Engineer: The surface this antibody Fv covers takes in the target's N-terminal strand, a helix, and neighbouring strands and loops. The target is S-adenosyl-L-homocysteine hydrolase from Arenibacterium arenosum, possibly just one domain of it.

Target sequence: MVCMPQYELDAALVDWYGERALPGQDGDPTTVWVSPETGTWSVVRYRADGNGCVIASGEDWNKAATRPEVVAALSD

Starting Fv: VH: EVKLVESGEGLVKPGGSLKLSCAASGFTFSIYRMSWVRQTPEKRLDWVAYINPVRGKTYYADTVKGRFTISRDNARNTLYLQMSSLKSEDTAMYYCTREGLRITEAKMDVWGTGTTVTVSS VL: DIVMTQSQKFMSTSVGDRVSVTCKASQNVYQLLAWYQQKSGQSPKVVIYSITNRASGVPDRFTGSGSGTDFTLTISNVQSEDLAEYFCHQLYSKPETFGGGTKLEIK

Computed backbone of the complex, before any changes:
């Protein structure tokens, strides 16, 4: 599981992997990041200790978003 | 079946230019971040340049910045490295590499066969 | 730049033994650390990524461990085909950087 300080994780997702946080996730236990260019995605849990951890990731977000295992990860 | 094959090897004098090509096959080239990595005669691996798949955002090692240009042609499944103002320390085997798609798979998971660049007087 | 140091350039071992290749980063690279195997006359091949994950087709005798700045590639039950040079690689920060390599010799 990839974990680092949340500022570093967010920067890496944006700068290296081209992923952007989807809108409307304030207050959620996790944040979904999606690359519009590649369709890759990451589900990030931000911890109270200031770290973010990627708890799920995959390809083809449009297809993945309907899978039960992805929906469950977003709800955790 | 996933393959990367470099070409454009050459012997050049200091200050010269050379263009390397990398033919990709067996995967969707247009979505992968790609790099050039060189291996010196002393076997040291040096990361040279990197390019994003769609917008062409690029990054260069300081030692080549301003002298080398990485580019790609997604329609031809080809990565390029244009080298100018070559120096003797640029002598190496040059590899084309495929970067992993996701932060959870950070690696260079495919390497080409390599092409030799020799810079000598 | 993040310096990756492999302090041993050469290691000798015997078939059936356990060997550990070490790598130190000059600063924290988190989980963005990979290991490559390069056999004579061949291109490098990834064997470990994200510190501990085996790449597809890599035998389970290859294990990665460590955290932060200190990393180890362990090969248990060493086989003759494991004769190669091994490199660590950080992908956390630009420029990406490699260790100097450790050449494993099989007696």
């Amino acid at each position: 599981m990839v974990c680092m300080p949340q500022y570093e994780l967010d920067a890496a997702l944006v700068d290296w992997y081209g992923e952007r946080a989807l809108p409307g996730q304030d207050g959620d236990p996790t944040t979904v990041w999606v690359s519009p260019e590649t369709g890759t995605w990451s589900v990030v849990r931000y911890r109270a200790d200031g770290n973010g951890c990627v708890i799920a990731s995959g390809e083809d977000w449009n297809k993945a978003a309907t899978r039960p295992e992805v929906v469950a990860a977003l709800s955790d | 079946e996933v393959k990367l094959v470099e070409s454009g090897e050459g012997l050049v004098k200091p200050g010269g230019s050379l263009k390397l090509s990398c033919a990709a096959s067996g995967f969707t080239f247009s979505i992968y971040r790609m790099s050039w990595v060189r291996q010196t005669p002393e076997k040291r691996l040096d990361w040279v340049a990197y390019i994003n798949p769609v917008r062409g955002k690029t990054y260069y090692a300081d030692t080549v910045k301003g002298r080398f240009t990485i580019s790609r042609d997604n329609a031809r499944n080809t990565l390029y490295l244009q080298m100018s103002s070559l120096k003797s320390e640029d002598t190496a085997m040059y590899y084309c590499t495929r970067e992993g798609l996701r932060i959870t798979e950070a690696k260079m998971d495919v390497w080409g066969t390599g092409t030799t660049v020799t810079v000598s007087s | 730049d993040i310096v990756m140091t492999q302090s041993q350039k050469f290691m000798s071992t015997s078939v059936g033994d356990r060997v550990s290749v070490t790598c130190k980063a000059s600063q924290n690279v988190y989980q963005l650390l990979a290991w490559y195997q390069q056999k004579s006359g061949q291109s490098p091949k990834v064997v470990i990524y994200s510190i501990t994950n085996r790449a597809s087709g890599v035998p389970d005798r290859f294990t990665g461990s460590g955290s932060g700045t200190d990393f180890t590639l362990t090969i248990s039950n060493v086989q003759s085909e494991d004769l190669a040079e091994y490199f660590c690689h950080q992908l956390y920060s630009k420029p990406e950087t490699f260790g100097g390599g450790t050449k494993l010799e099989i007696k």

Analyst: Every structure and binding outcome here is a computer prediction, with nothing measured. H: and L: mark the binder's heavy and light chains, and target residues have no prefix. Numbering runs sequentially along each chain.

Engineer: H:E99, in CDR-H3, has no stable contact with the target. What is the expected affinity change for H:E99L?

Analyst: None to speak of. Leucine doesn't engage the target either. Elsewhere H:K57 gains a salt bridge to D15 and L:Y92 meets M4, but the starting design remains the baseline.

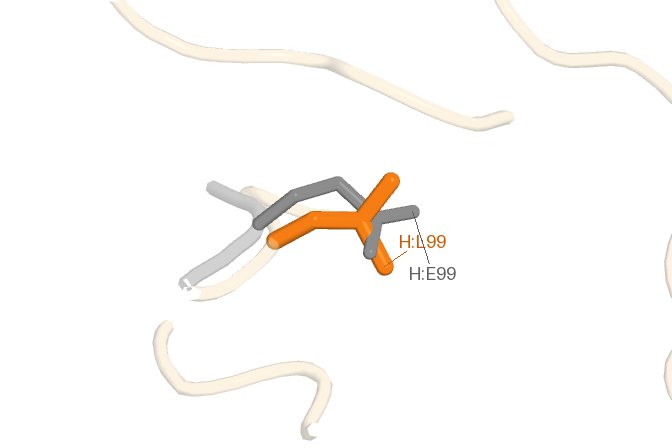
H:E99L, old side chain gray and new one orange, with no target residue (blue in close-ups) near enough to draw. These views use one predicted model apiece and draw its polar contacts as dashes; the description keeps to bonds found in a majority of the models.

Engineer: H:P53 in CDR-H2 grazes T38, H:L101 in CDR-H3 rests on T40, and L:E96 in CDR-L3 has no lasting contact. Does H:P53E/H:L101R/L:E96L weaken predicted binding?

Analyst: No, it strengthens it, and this variant becomes the baseline. H:E53 sits against T38. H:R101 keeps the T40 contact, hydrogen-bonds to the T38 backbone and forms a salt bridge with E59, while L:L96 meets W16. Pairing charges and covering an aromatic ring with a nonpolar side chain may both help, though their shares can't be separated.

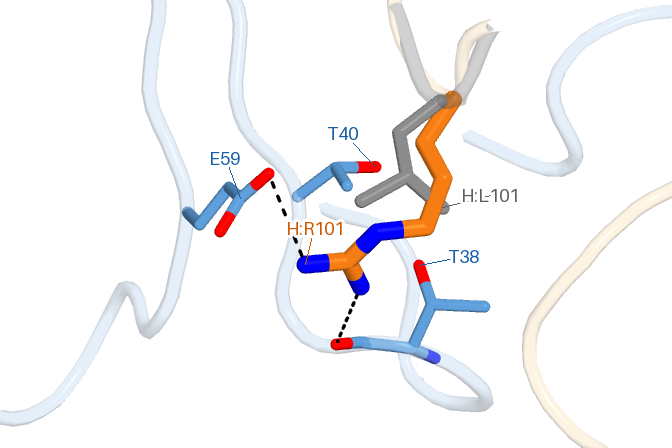
H:L101R with target residues T38, T40 and E59.

Engineer: On this baseline, H:E99 just brushes W16. Quick sanity check on H:E99L: predicted gain, loss, or wash?

Analyst: Wash, so it isn't kept. Leucine finds no steady partner, and H:V54 loses contact with E37. The position seems peripheral.

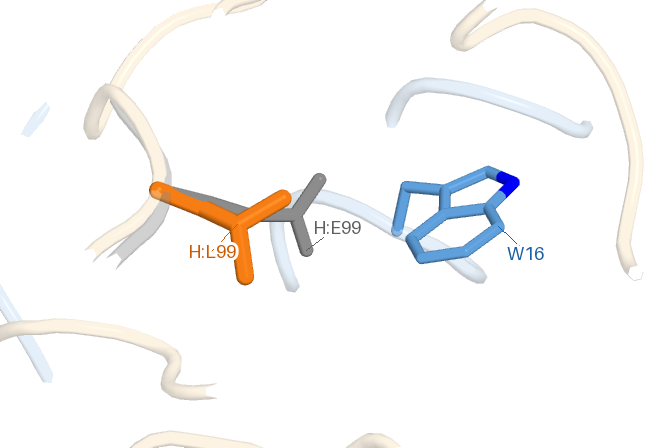
H:E99L beside target residue W16.

Engineer: H:R55, in CDR-H2, makes no consistent target contact. True or false: H:R55G strengthens modelled binding.

Analyst: True, predicted binding improves, and the replacement joins the baseline. Glycine makes no contact itself, but H:K57 now pairs with D15, and H:Y59 bonds to the D15 backbone and leans on W16. The contacts of H:V54 with E37 and H:I103 with V2 fade. Glycine's backbone freedom may let the loop settle against the helix.

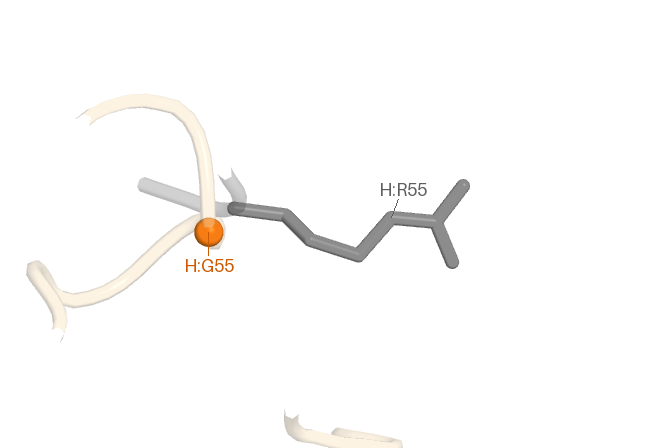
H:R55G, with no target residue close enough to show.

Engineer: H:R33 in CDR-H1 lies against W16 and Y17 and bonds to their backbone. In CDR-H3, H:R102 spans T40 and S57 through E59, H:T104 touches V54, and both hydrogen-bond to S57. How is affinity expected to change with H:R33G/H:R102D/H:T104S?

Analyst: A large decrease. H:G33 loses the helix, and H:D102 and H:S104 retain only hydrogen bonding to S57. Lost packing and a new negative charge near E59 are both plausible causes.

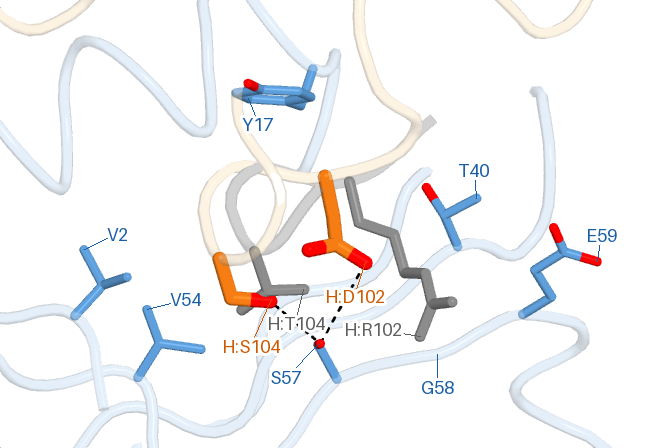
H:R102D/H:T104S with target residues including T40, V54, S57 and E59.

Engineer: Like H:R33, H:Y50 in CDR-H2 touches W16 and bonds to its backbone. L:K94 in CDR-L3 also rests on W16. Is H:R33F/H:Y50M/L:K94R predicted to weaken binding?

Analyst: Yes, greatly. All the new side chains reach W16, but the backbone hydrogen bonds from H:33 and H:50 vanish. Phenylalanine and methionine side chains can't donate them, which suggests that touching the tryptophan isn't enough.

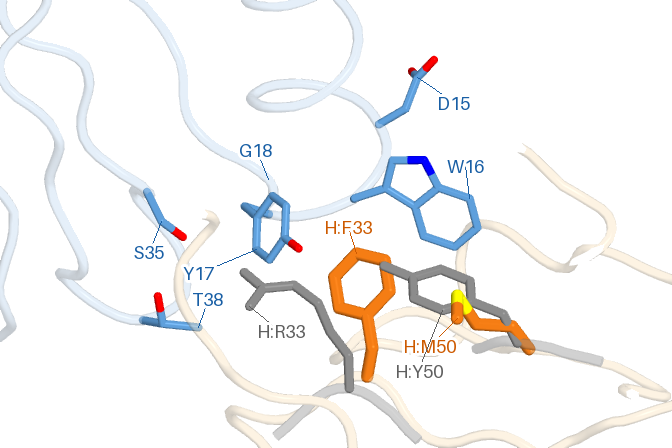
H:R33F/H:Y50M with target residues including D15, W16 and Y17.

Engineer: H:Y50 holds the W16 backbone, while H:R101 engages T38, T40 and E59. Is H:Y50A/H:R101F a computed gain, loss, or wash?

Analyst: A large loss. Alanine still touches W16, and phenylalanine lies on T40 and E59, but the backbone bonds and the E59 salt bridge are gone. H:R33, H:K57 and H:Y59 also lose polar contacts with the helix. New W16 contacts from H:N52 and H:E99 apparently can't compensate.

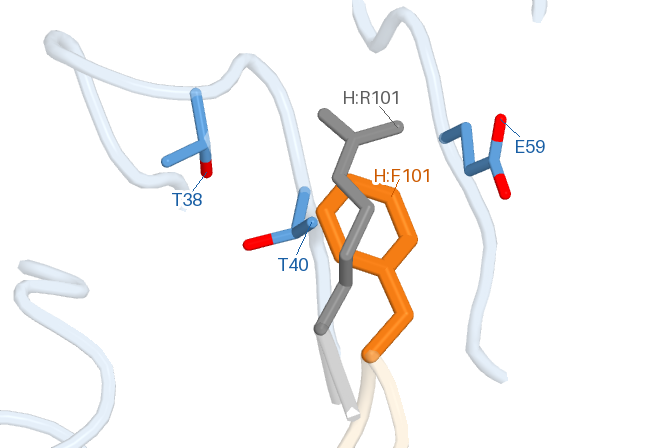
H:R101F with target residues T38, T40 and E59.

Engineer: H:R102 bonds to the side chain and backbone of S57, and L:K94 flanks W16. True or false: H:R102Y/L:K94Y improves predicted binding.

Analyst: False; it is predicted to get much weaker. The tyrosines cover the same residues, but H:Y102 doesn't bond to S57. H:R101 and H:Y59 lose their backbone bonds too, and L:L96 leaves W16. Either rigid ring could be disturbing its neighbours.

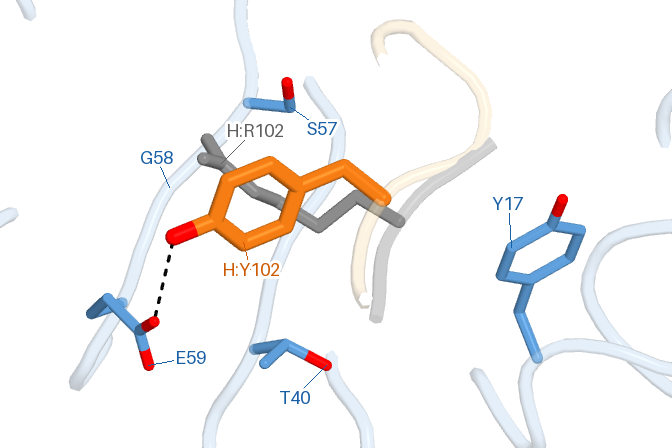
H:R102Y with target residues Y17, T40, S57, G58 and E59.

Engineer: H:V54 in CDR-H2 only skims E37, as H:E99 does W16. What affinity change is expected for H:V54N/H:E99L?

Analyst: An increase, and both replacements enter the baseline. H:N54 still only skims E37, and H:L99 has no stable partner. H:I103 regains V2, while L:Y92 loses packing against E8. These contacts don't explain the gain. H:E99L alone is neutral on earlier baselines, which hints at the asparagine, but no variant isolates it.

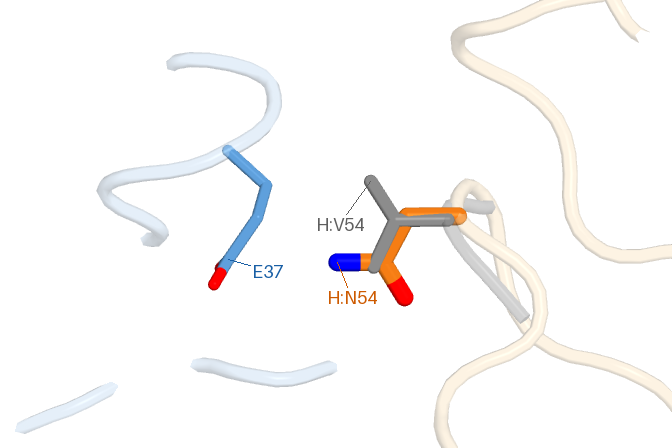
H:V54N beside target residue E37.

Engineer: H:I103 in CDR-H3 nestles among V2, L13 and Y17, and H:Y50 still bonds to the W16 backbone. Does H:Y50H/H:I103L weaken modelled binding?

Analyst: Yes, by a lot. Leucine keeps the same partners. Histidine touches W16 without the hydrogen bond, and the salt bridge from H:K57 to D15 disappears. The shorter ring may fail to reach the backbone, though leucine's different branching could also matter.

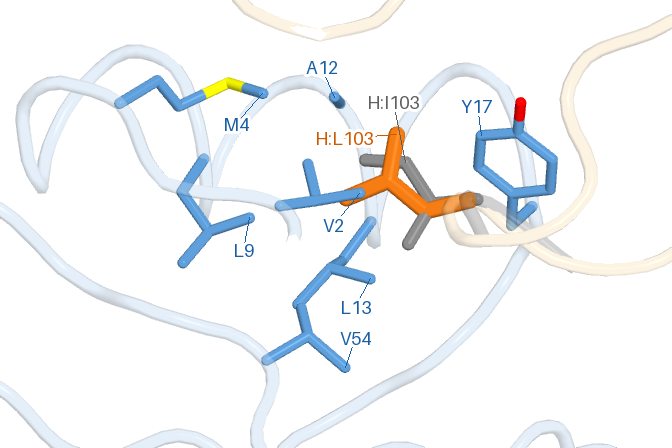
H:I103L with target residues including V2, L13 and Y17.

Engineer: H:E53 rests against T38. Quick check on H:E53K: predicted gain, loss, or wash?

Analyst: A large loss, even though lysine adds hydrogen bonds to T38 and the Y17 backbone. H:R101 loses its bond to the T38 backbone, and H:Y59 its bond to the D15 backbone. Reversing the charge near H:R101 may unsettle an arrangement worth more than the new bonds.

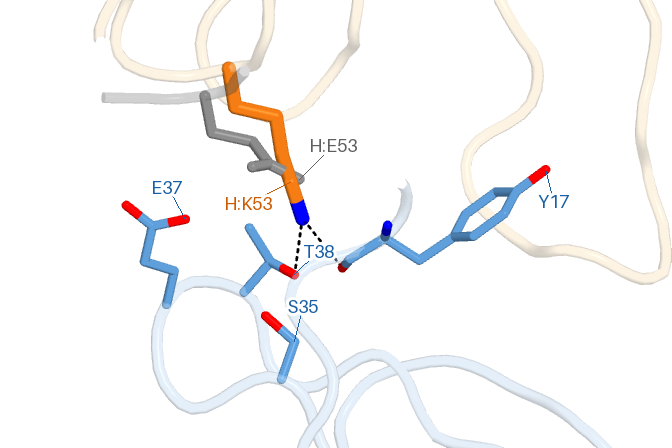
H:E53K with target residues Y17, S35, E37 and T38.

Engineer: H:I31 in CDR-H1 hardly reaches T38, H:R102 bonds to S57, and L:L32 in CDR-L1 touches M4. True or false: H:I31V/H:R102Y/L:L32I is expected to bind more tightly.

Analyst: False; predicted binding gets weaker. H:V31 stays marginal, and L:I32 reaches V2 as well as M4. H:Y102 gives up the S57 bonds and E59 contact, and H:R101 trades its T38 backbone bond for one to T40. Tyrosine is a likely culprit, though it never appears alone.

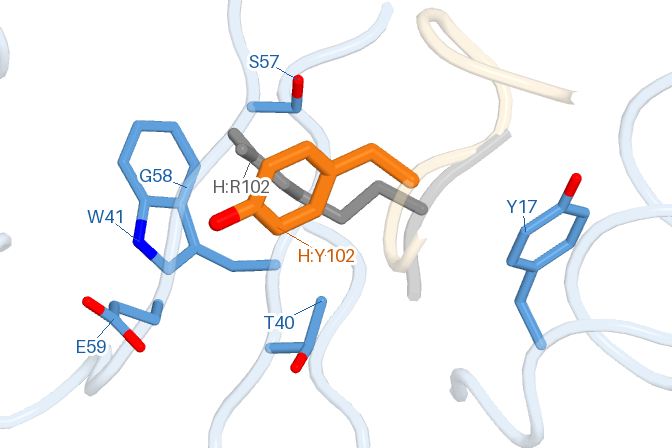
H:R102Y with target residues including T40, S57, G58 and E59.

Engineer: L:Y30 in CDR-L1 lies over M4 and P5, and H:Y50 grips W16 and its backbone. What is the expected affinity change for H:Y50L/L:Y30F?

Analyst: A decrease. Phenylalanine preserves the M4 and P5 contacts. Leucine touches W16 but can't bond to it, and H:K57 and H:Y59 lose interactions with the helix. That points toward H:Y50L without clearing L:Y30F.

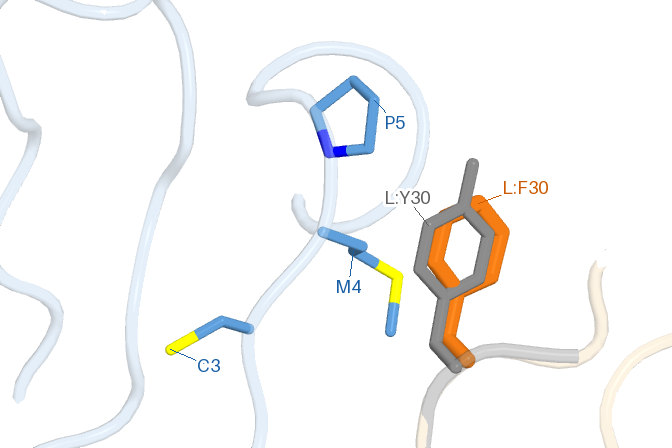
L:Y30F with target residues C3, M4 and P5.

Engineer: In this baseline, H:R33 bonds to the W16 backbone and leans on Y17. Does H:R33K weaken computed binding?

Analyst: Yes, it does. Lysine keeps the charge and the Y17 contact but loses the hydrogen bond, and H:K57 and H:Y59 loosen their hold on D15 and W16. Arginine's reach and broad hydrogen-bonding head seem to matter beyond its charge.

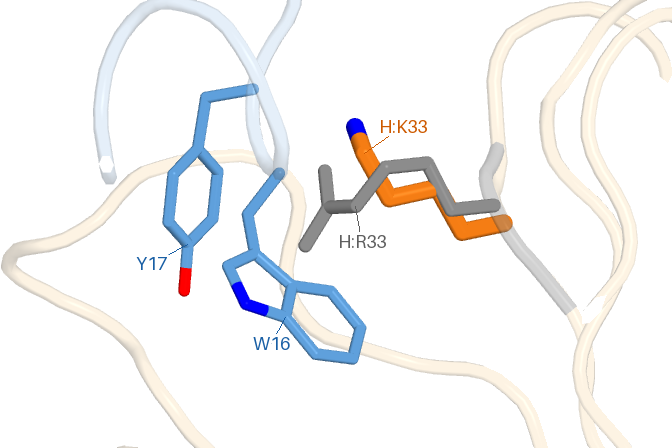
H:R33K with target residues W16 and Y17.

Engineer: H:K57 in CDR-H2 pairs with D15, H:R101 pairs with E59, and L:L96 touches W16. For H:K57Y/H:R101H/L:L96Y, is the prediction gain, loss, or wash?

Analyst: A heavy loss. H:Y57 touches D15, H:H101 touches T40 and L:Y96 touches W16, but the salt bridges go, along with backbone bonds to D15, T38 and S57. Removing positive charges opposite acidic residues probably hurts, though the light-chain replacement may contribute.

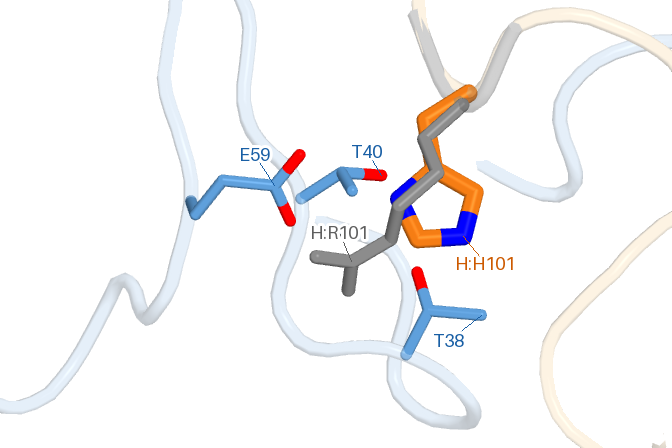
H:R101H with target residues T38, T40 and E59.

Engineer: Take L:L96 alone, still against W16. True or false: L:L96Y strengthens predicted binding.

Analyst: False; modelled binding gets far weaker. Tyrosine still meets W16, but L:Y92 loses its hydrogen bond to E8, H:Y59 its bond to D15, and H:I103 its V2 contact. The larger ring may shift how the Fv sits. This replacement could also account for much of the preceding loss.

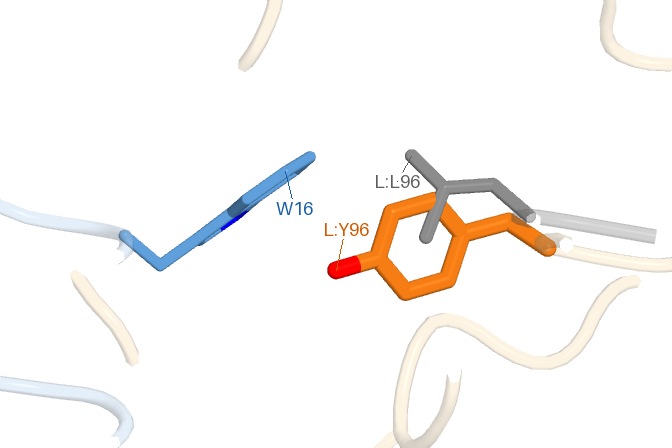
L:L96Y beside target residue W16.

Engineer: H:Y50 bonds to W16, H:R102 bonds to S57, and H:I103 contacts V2, L13 and Y17. What happens to expected affinity with H:Y50M/H:R102L/H:I103L?

Analyst: It decreases. H:M50 stays on W16, H:L102 retains only T40 and G58, and H:L103 keeps isoleucine's partners. The likeliest cost is the hydrogen bonding to W16 and S57, which these nonpolar side chains don't replace.

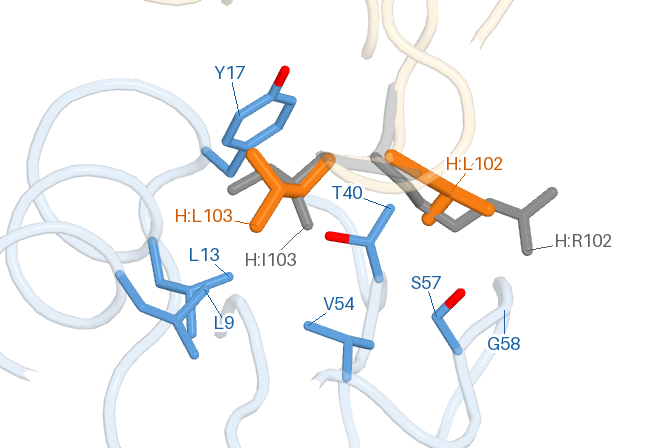
H:R102L/H:I103L with target residues including L13, Y17, T40 and S57.

Engineer: H:Y59 in CDR-H2 bonds to the D15 backbone and shares W16 with L:L96, while L:L32 covers M4. Is H:Y59P/L:L32S/L:L96Y a predicted gain, loss, or wash?

Analyst: A large loss. Proline touches W16 but lacks the D15 bond, L:S32 and L:Y96 scarcely reach their partners, and L:Y92 loses its E8 bond. Since L:L96Y is so damaging alone, the cost of the other replacements is unclear.

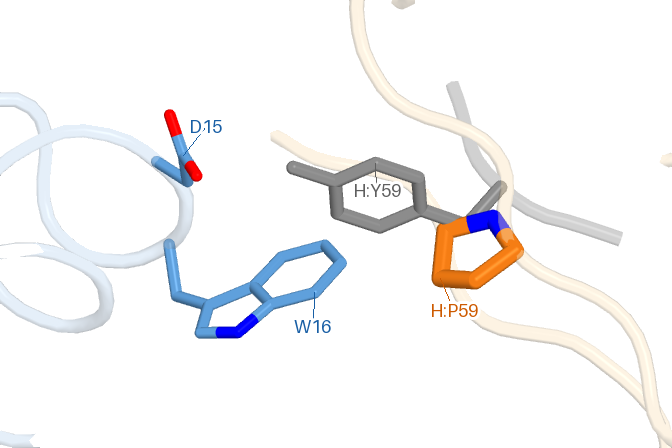
H:Y59P with target residues D15 and W16.

Engineer: Which design comes out best overall?

Analyst: The one carrying H:P53E/H:V54N/H:R55G/H:E99L/H:L101R/L:E96L. It is predicted to bind far better than the start, with a confidently modelled interface.

Its sequence: VH: EVKLVESGEGLVKPGGSLKLSCAASGFTFSIYRMSWVRQTPEKRLDWVAYINENGGKTYYADTVKGRFTISRDNARNTLYLQMSSLKSEDTAMYYCTRLGRRITEAKMDVWGTGTTVTVSS VL: DIVMTQSQKFMSTSVGDRVSVTCKASQNVYQLLAWYQQKSGQSPKVVIYSITNRASGVPDRFTGSGSGTDFTLTISNVQSEDLAEYFCHQLYSKPLTFGGGTKLEIK

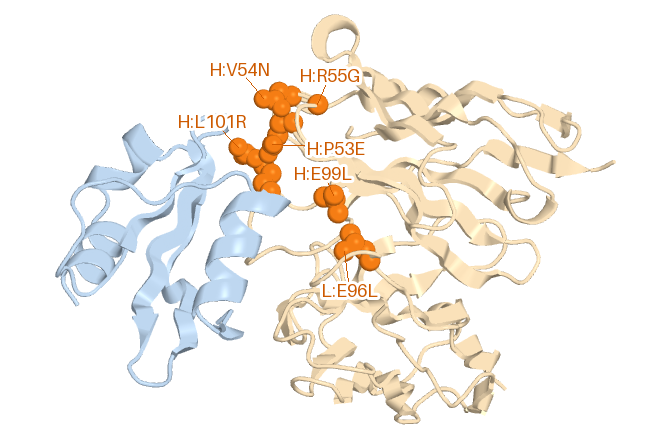
The final complex, target pale blue and binder pale orange, with side chains that differ from the start as orange spheres.

Engineer: What does this target want from a binder?

Analyst: At the helix, the predictions favor surrounding W16 while hydrogen-bonding to the nearby backbone. H:R33, H:Y50 and H:Y59 supply those bonds, H:K57 pairs with D15, and L:K94 and a modestly sized, nonpolar L:L96 flank W16. Glycine at H:55 appears to help indirectly.

Along the strands, they favor long hydrogen-bond donors with positive charge: H:R101 for T38 and E59, and H:R102 for S57, with glutamate preferred over lysine at H:53. H:T104 also bonds to S57, and nonpolar H:I103 covers V2, L13 and Y17. CDR-L1 lies over the N-terminus and L:Y92 bonds to E8, though no variant isolates these supporting positions.

The clearest replacements to avoid are H:R33K, H:E53K and L:L96Y, each predicted to weaken binding alone. Every variant replacing H:Y50, H:R101 or H:R102 also fares worse, always alongside other changes. Overall, the predictions disfavor side chains that preserve packing but give up the hydrogen bonds to the target's backbone.